A surface that mixes carboxylates with small aliphatic side chains poses a double problem for a binder: the nonpolar patches must be covered without stripping water from charges that then find no partner. The site considered here, on an HTH merR-type domain-containing protein from Actinomycetes, was such a surface, largely helical and rich in aspartate, glutamate, alanine and leucine. The binder was a nanobody, numbered sequentially rather than by an antibody scheme. All structures and binding outcomes were computed, and none was measured experimentally.

Target sequence: MTTETLERDLTVSEVAEGAEVSISAVRFYEKHGLVSASRTSGNQRRFDRAAPCRIRVARVAQRIGMTVGEIRELLALLPEGEAPQPEHWVALYDAILDEGQRRVRILQRAMSDIMTGGKLCEVPVNDAEPTPRRVVPAR

Starting nanobody: QVQLQESGGGLVQPGGSLRLSCAASGFTSSIIMMRWYRQAPGEEREFVAFILVDSGRTNYADSVKGRFTISRDNGKNTLYLQMNSLKPEDTAVYFCVAVTKQAQRSWGQGTQVTVSS

The predicted pose of the binder on its target:
Amino acid sequence: MTTETLERDLTVSEVAEGAEVSISAVRFYEKHGLVSASRTSGNQRRFDRAAPCRIRVARVAQRIGMTVGEIRELLALLPEGEAPQPEHWVALYDAILDEGQRRVRILQRAMSDIMTGGKLCEVPVNDAEPTPRRVVPAR
Amino acid sequence: QVQLQESGGGLVQPGGSLRLSCAASGFTSSIIMMRWYRQAPGEEREFVAFILVDSGRTNYADSVKGRFTISRDNGKNTLYLQMNSLKPEDTAVYFCVAVTKQAQRSWGQGTQVTVSS
Repeated sequence: MTTETLERDLTVSEVAEGAEVSISAVRFYEKHGLVSASRTSGNQRRFDRAAPCRIRVARVAQRIGMTVGEIRELLALLPEGEAPQPEHWVALYDAILDEGQRRVRILQRAMSDIMTGGKLCEVPVNDAEPTPRRVVPAR
Repeated sequence: QVQLQESGGGLVQPGGSLRLSCAASGFTSSIIMMRWYRQAPGEEREFVAFILVDSGRTNYADSVKGRFTISRDNGKNTLYLQMNSLKPEDTAVYFCVAVTKQAQRSWGQGTQVTVSS
């Protein structure tokens, strides 16, 4: 009997408060398709109740280095027009956590390669035969 | 507890196909997402694909989009990875992972896929 349609009744200010971000940040996320708004007859934005959580998730994903496009693709896995269930959020959190751990490992390897991979560039010393320049391959 | 067993790996020529299977047992009703990862020798583990149990929605790493397809059977105890147009860079040990409602991960033992001429 009950419809599960998610109502769009939050204002930009209410979304900003719920996500603990500025109003301009909410507009940025809407512009880039991470949250969606409908317009009232007075041309005011209205968001559904999932919008603050989408923004909180997007902020964390950006901090680990995911692009807005990557985040949008992950958020598209959430149901449209219906309230996301706890398992949808767990799946998103797990995916973002895994990507973050992967990026940490990549950064650690890059730092190790710089420290142990030899010089990337050398300047010939005075009166010596020029040493051919070689680029040390990254692993 | 959830137990996972992969199968279907092997040696295949470039351009060929393989289908990996992952049989799940134990507390399978708690599973909300299943994933494939792969790890080549000397490399970090790489995400390949996942599927959400409830909706059936999928996600793929860019390196495999259009070539690999993740799916589950109607009984929902077996995860598959159909791998087409295989390349030498697909050579790796492939792991199946189940994620539960409690955010616990269970890993399979892995199955070797080797793509070489």

Substitutions always refer to the binder.

## Variant 1: positions 35, 57 and 99

R35->M + R57->W + V99->H altered all three CDRs of the starting design, which had no reliable pose and hence no assignable contacts. The predicted outcome for target engagement was a loss. The variant also lacked a dependable pose, so no contact explained the decline.

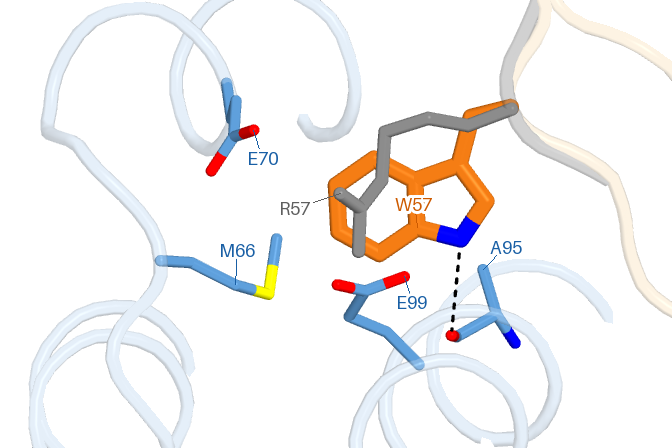
R57->W near target M66, E70, A95 and E99, with the old binder overlaid on the new pose (old side chain gray, new orange, target blue). Throughout, dashed lines are the polar contacts of just the one model drawn; the text goes by what most predictions agree on, which may be fewer bonds.

## Variant 2: position 52

L52->R replaced a CDR2 leucine that had no established partner. With it, affinity was expected to fall. The pose remained uncertain and offered no explanation.

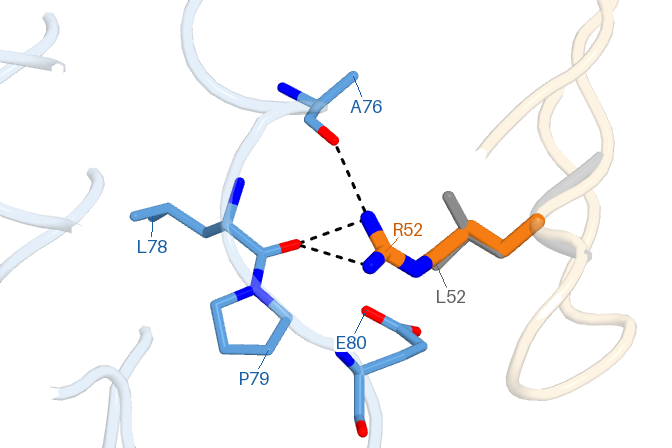
L52->R near target A76, L78, P79 and E80, with the old binder overlaid on the new pose.

## Variant 3: positions 50, 59 and 103

F50->Y + N59->R + A103->R changed CDR2 and CDR3 residues whose contacts were likewise unknown. Computationally, this binder compared unfavorably with the starting design, still the current lead. Extra positive charge had not sufficed to settle it on the acidic surface.

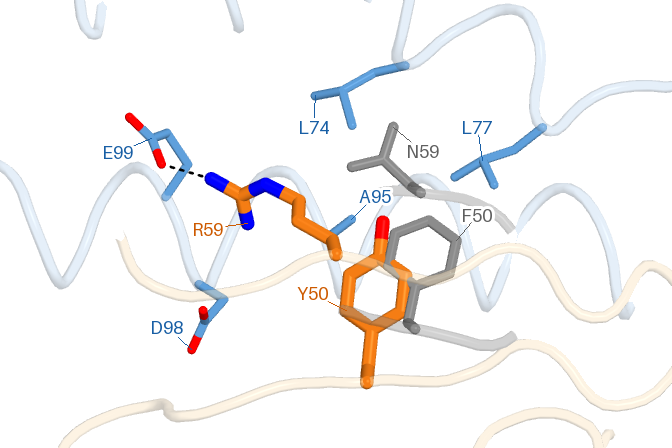
F50->Y + N59->R with target L74, L77, A95, D98 and E99.

## Variant 4: position 35

R35->K exchanged one cation for another at a CDR1 position with no defined contacts. The substitution seemed to help predicted binding and was carried forward. A credible pose emerged, with K35 forming salt bridges to target D94 and D98. These aspartates lie one helical turn apart, and lysine's compact ammonium group probably fitted well between them.

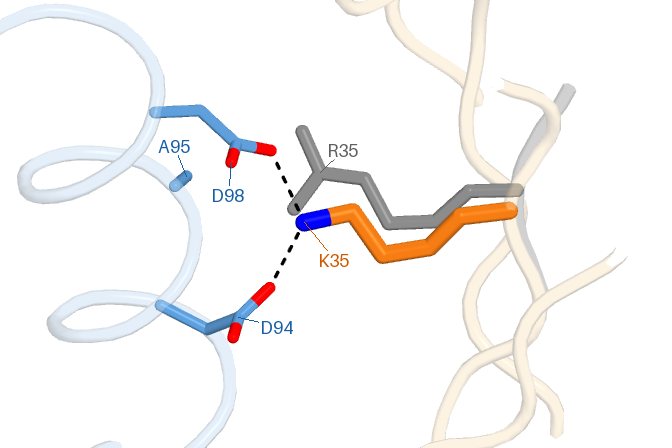
R35->K with target D94, A95 and D98.

## Variant 5: positions 33, 50 and 58

M33->F + F50->M + T58->F came next. In CDR1, M33 had rested against target A91 and D94; in CDR2, F50 had covered target L77 and A95, while T58 had no persistent partner. The predicted outcome was a large improvement, and this variant became the current lead.

F33 kept the methionine's contacts and added target V90, M50 lay against A91, and F58 only grazed L77. Binder L52 and R57 gained packing against target A91 and L78, respectively, although binder D62 approached the like-charged E70. Better nonpolar coverage around A91 was a plausible cause, but no substitution could be credited individually.

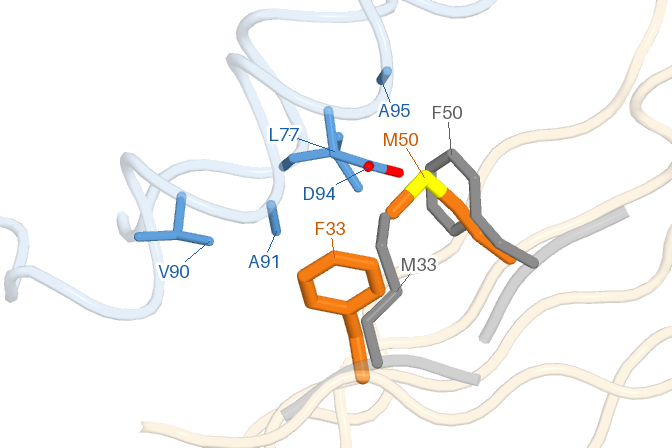
M33->F + F50->M with target L77, V90, A91, D94 and A95.

## Variant 6: positions 33, 54 and 59

In F33->G + D54->N + N59->A, the original residues had respectively covered target V90, A91 and D94, hydrogen-bonded to H88, and touched L74. Affinity was expected to fall steeply. No reliable pose survived. Removing the aromatic ring may have left a cavity, though the CDR2 changes could also have contributed.

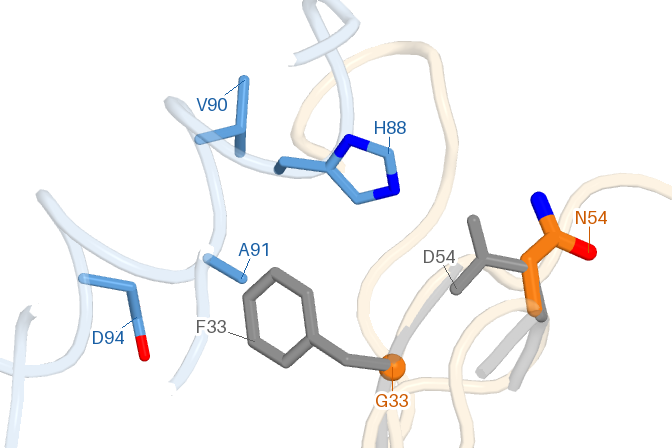
F33->G + D54->N with target H88, V90, A91 and D94, the variant overlaid on the earlier pose.

## Variant 7: position 57

R57->E reversed the charge of a CDR2 residue that had hydrogen-bonded to the backbone of target A76 and lain along L77 and L78. Computationally, this binder fared far worse than the current lead. The pose shifted, and E57 hydrogen-bonded to target H88 while sitting near the like-charged E87. Binder E44 gained a salt bridge to target R109, but K35 lost its bridge to D98. Glutamate cannot replace arginine as a hydrogen-bond donor, which probably released this edge of the interface.

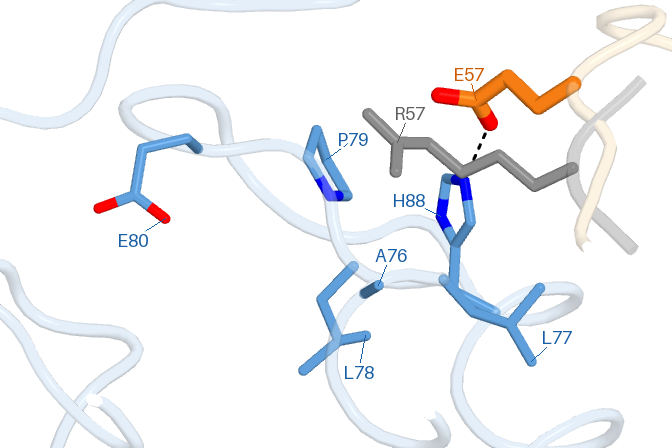
R57->E with target A76, L77, L78, P79, E80 and H88.

## Variant 8: position 35

K35->R restored the original residue where lysine had bridged target D94 and D98. It seemed to hurt predicted binding severely. R35 kept the D94 bridge and touched A95, while binder R105 took over D98. Binder L52 moved from target A91 to L77, and framework F47 lost contact with D98. New salt bridges did not compensate, suggesting that the bulkier guanidinium disturbed the surrounding fit.

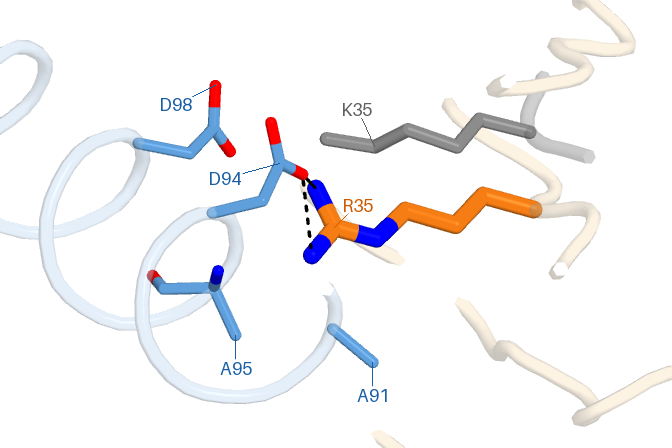
K35->R with target A91, D94, A95 and D98.

## Variant 9: position 105

R105->K altered the binder's CDR3 arginine, which formed a salt bridge with target D94. The predicted outcome was essentially no change, and the current lead was retained. K105 made the same bridge, so this position apparently accepted either cation.

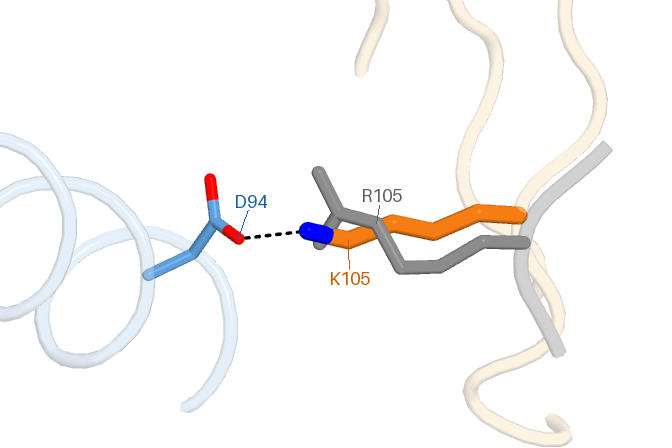
Binder R105->K with target D94.

## Variant 10: position 52

L52->R was tried again, now that the leucine rested on target A91. Affinity was expected to drop sharply. The pose became unreliable, perhaps because a long, charged side chain could not be accommodated against the alanine's methyl group.

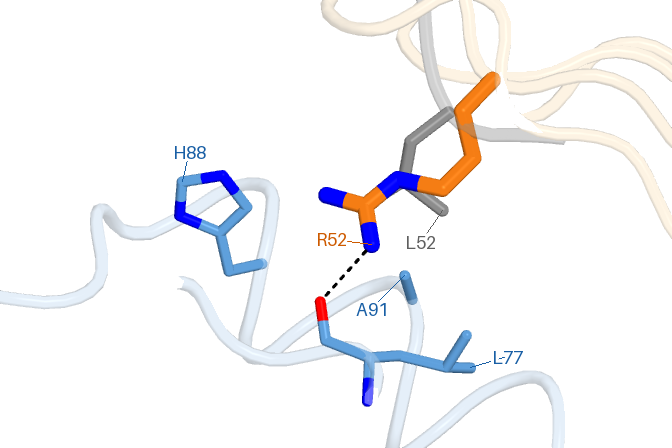
L52->R with target L77, H88 and A91.

## Variant 11: position 57

R57->Y put an aromatic ring in place of the arginine that engaged the target's A76 backbone, L77 and L78. Computationally, the variant compared very unfavorably with the current lead. It had no dependable pose. Like glutamate, tyrosine presumably could not reproduce arginine's combination of flexible reach, positive charge and hydrogen-bond donation.

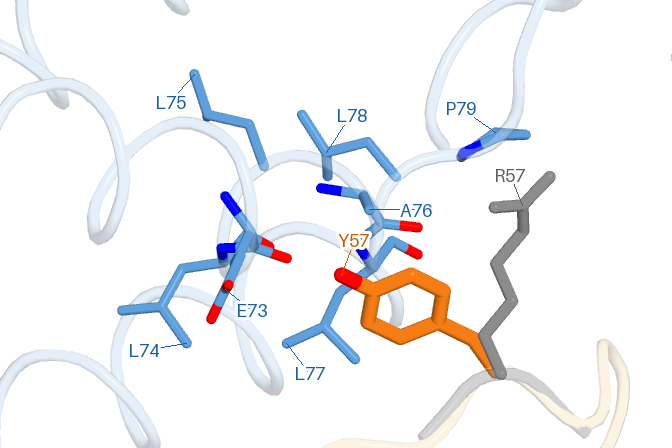
R57->Y with target residues E73 through P79, the variant overlaid on the earlier pose.

## Variant 12: position 33

F33->N substituted a small amide for the ring covering target V90, A91 and D94. This seemed to hurt predicted binding greatly. N33 reached only A91, and binder M50 and L52 both lost contact with that alanine. The phenylalanine therefore probably supported its neighbors' packing as well as supplying its own.

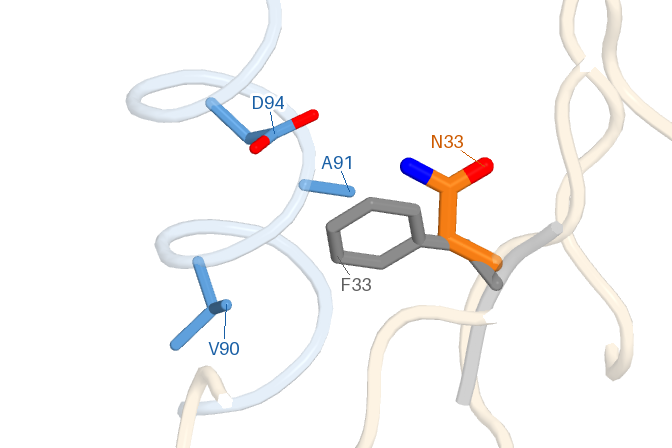
F33->N with target V90, A91 and D94.

## Variant 13: positions 35, 50 and 57

K35->N + M50->V + R57->L replaced the binder's partners for, respectively, the target's D94 and D98, its A91, and its A76 to L78 stretch. The predicted outcome was a large loss. No credible pose remained. Two cations had been removed and a nonpolar side chain shortened, and their effects could not be separated.

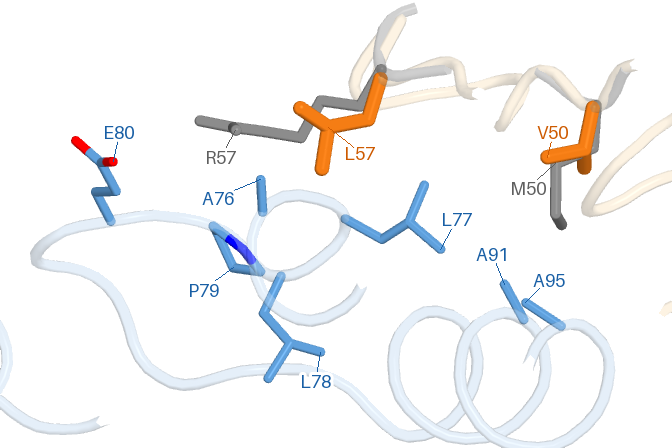
R57->L + M50->V with target A76 through E80, A91 and A95, the variant overlaid on the earlier pose.

## Variant 14: positions 32, 35 and 59

In I32->R + K35->Q + N59->L, the CDR1 isoleucine had touched target E87 and V90, the lysine had paired with D94 and D98, and the asparagine had contacted L74. Affinity was expected to fall substantially. The pose was again uncertain. Neutralizing position 35 was a likely contributor, although it was not tested alone.

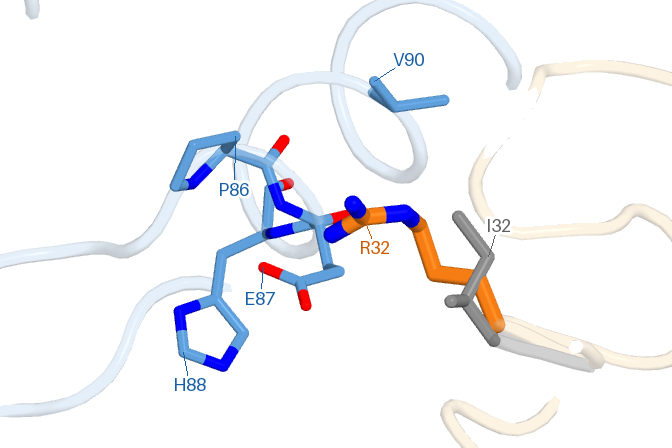
I32->R with target P86, E87, H88 and V90, the variant overlaid on the earlier pose.

## Variant 15: position 58

F58->M changed a CDR2 residue that merely brushed target L77. Computationally, this binder bound comparably to the current lead, which was kept. M58 made the same marginal contact, suggesting that the ring was dispensable here.

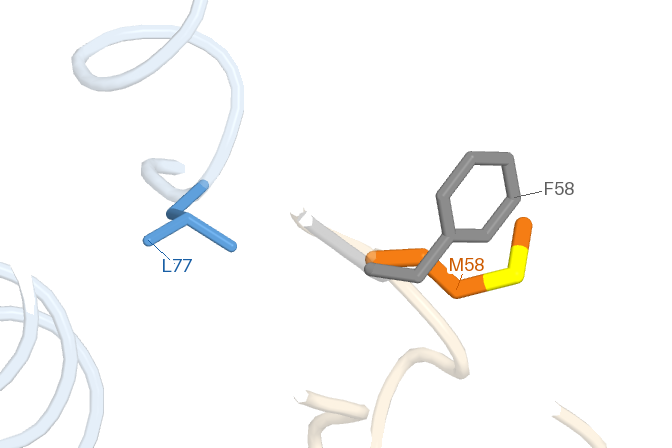
F58->M with target L77.

## Variant 16: position 55

S55->D introduced a carboxylate at a CDR2 position with no lasting target contact. It seemed to help predicted binding and was adopted. D55 took over the hydrogen bond to target H88 from binder D54, and L52 gained packing against that histidine. Position 55 may have offered better geometry for the bond, allowing the loop to sit closer.

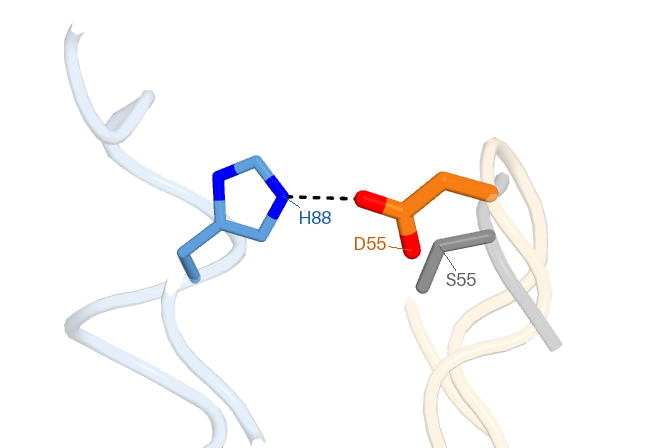
S55->D with target H88.

## What the predictions favor

The best design carried M33->F + R35->K + F50->M + S55->D + T58->F. It had a confidently modelled interface and was predicted to bind far better than the starting nanobody.

Final sequence: QVQLQESGGGLVQPGGSLRLSCAASGFTSSIIFMKWYRQAPGEEREFVAMILVDDGRFNYADSVKGRFTISRDNGKNTLYLQMNSLKPEDTAVYFCVAVTKQAQRSWGQGTQVTVSS

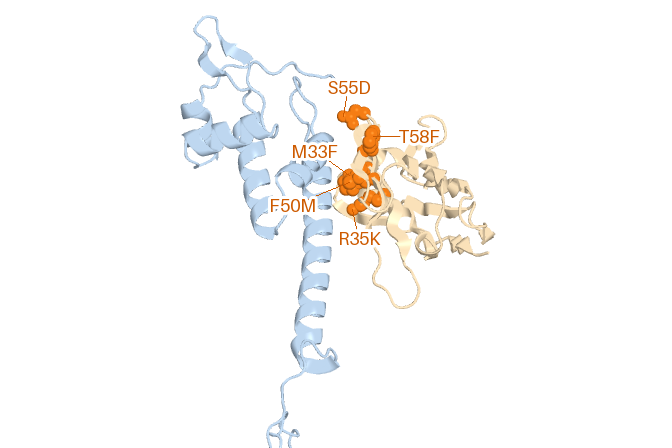
The final complex, with the target pale blue, the binder pale orange and side chains that differ from the start as orange spheres.

The predictions favored lysine specifically at binder position 35, facing target D94 and D98, whereas either lysine or arginine served at binder position 105. They also favored nonpolar coverage of target V90 and A91, supplied by F33 together with I32, M50 and L52. Arginine suited position 57, beside the target's A76 backbone and L77 to P79, and aspartate suited position 55, opposite H88. Position 58 tolerated phenylalanine or methionine.

The framework added contacts that were never varied, including Y37 with target D98 and K65 with target E73. Like charges also remained close, with binder D54 near target E87 and D62 near E70 and E73, and the value of relieving them was unresolved.

The predictions argued against a small polar residue at binder position 33, arginine at 35 or 52, and glutamate or tyrosine at 57. Despite the site's acidity, they favored well-placed cations around a closely packed nonpolar center over simply adding positive charge.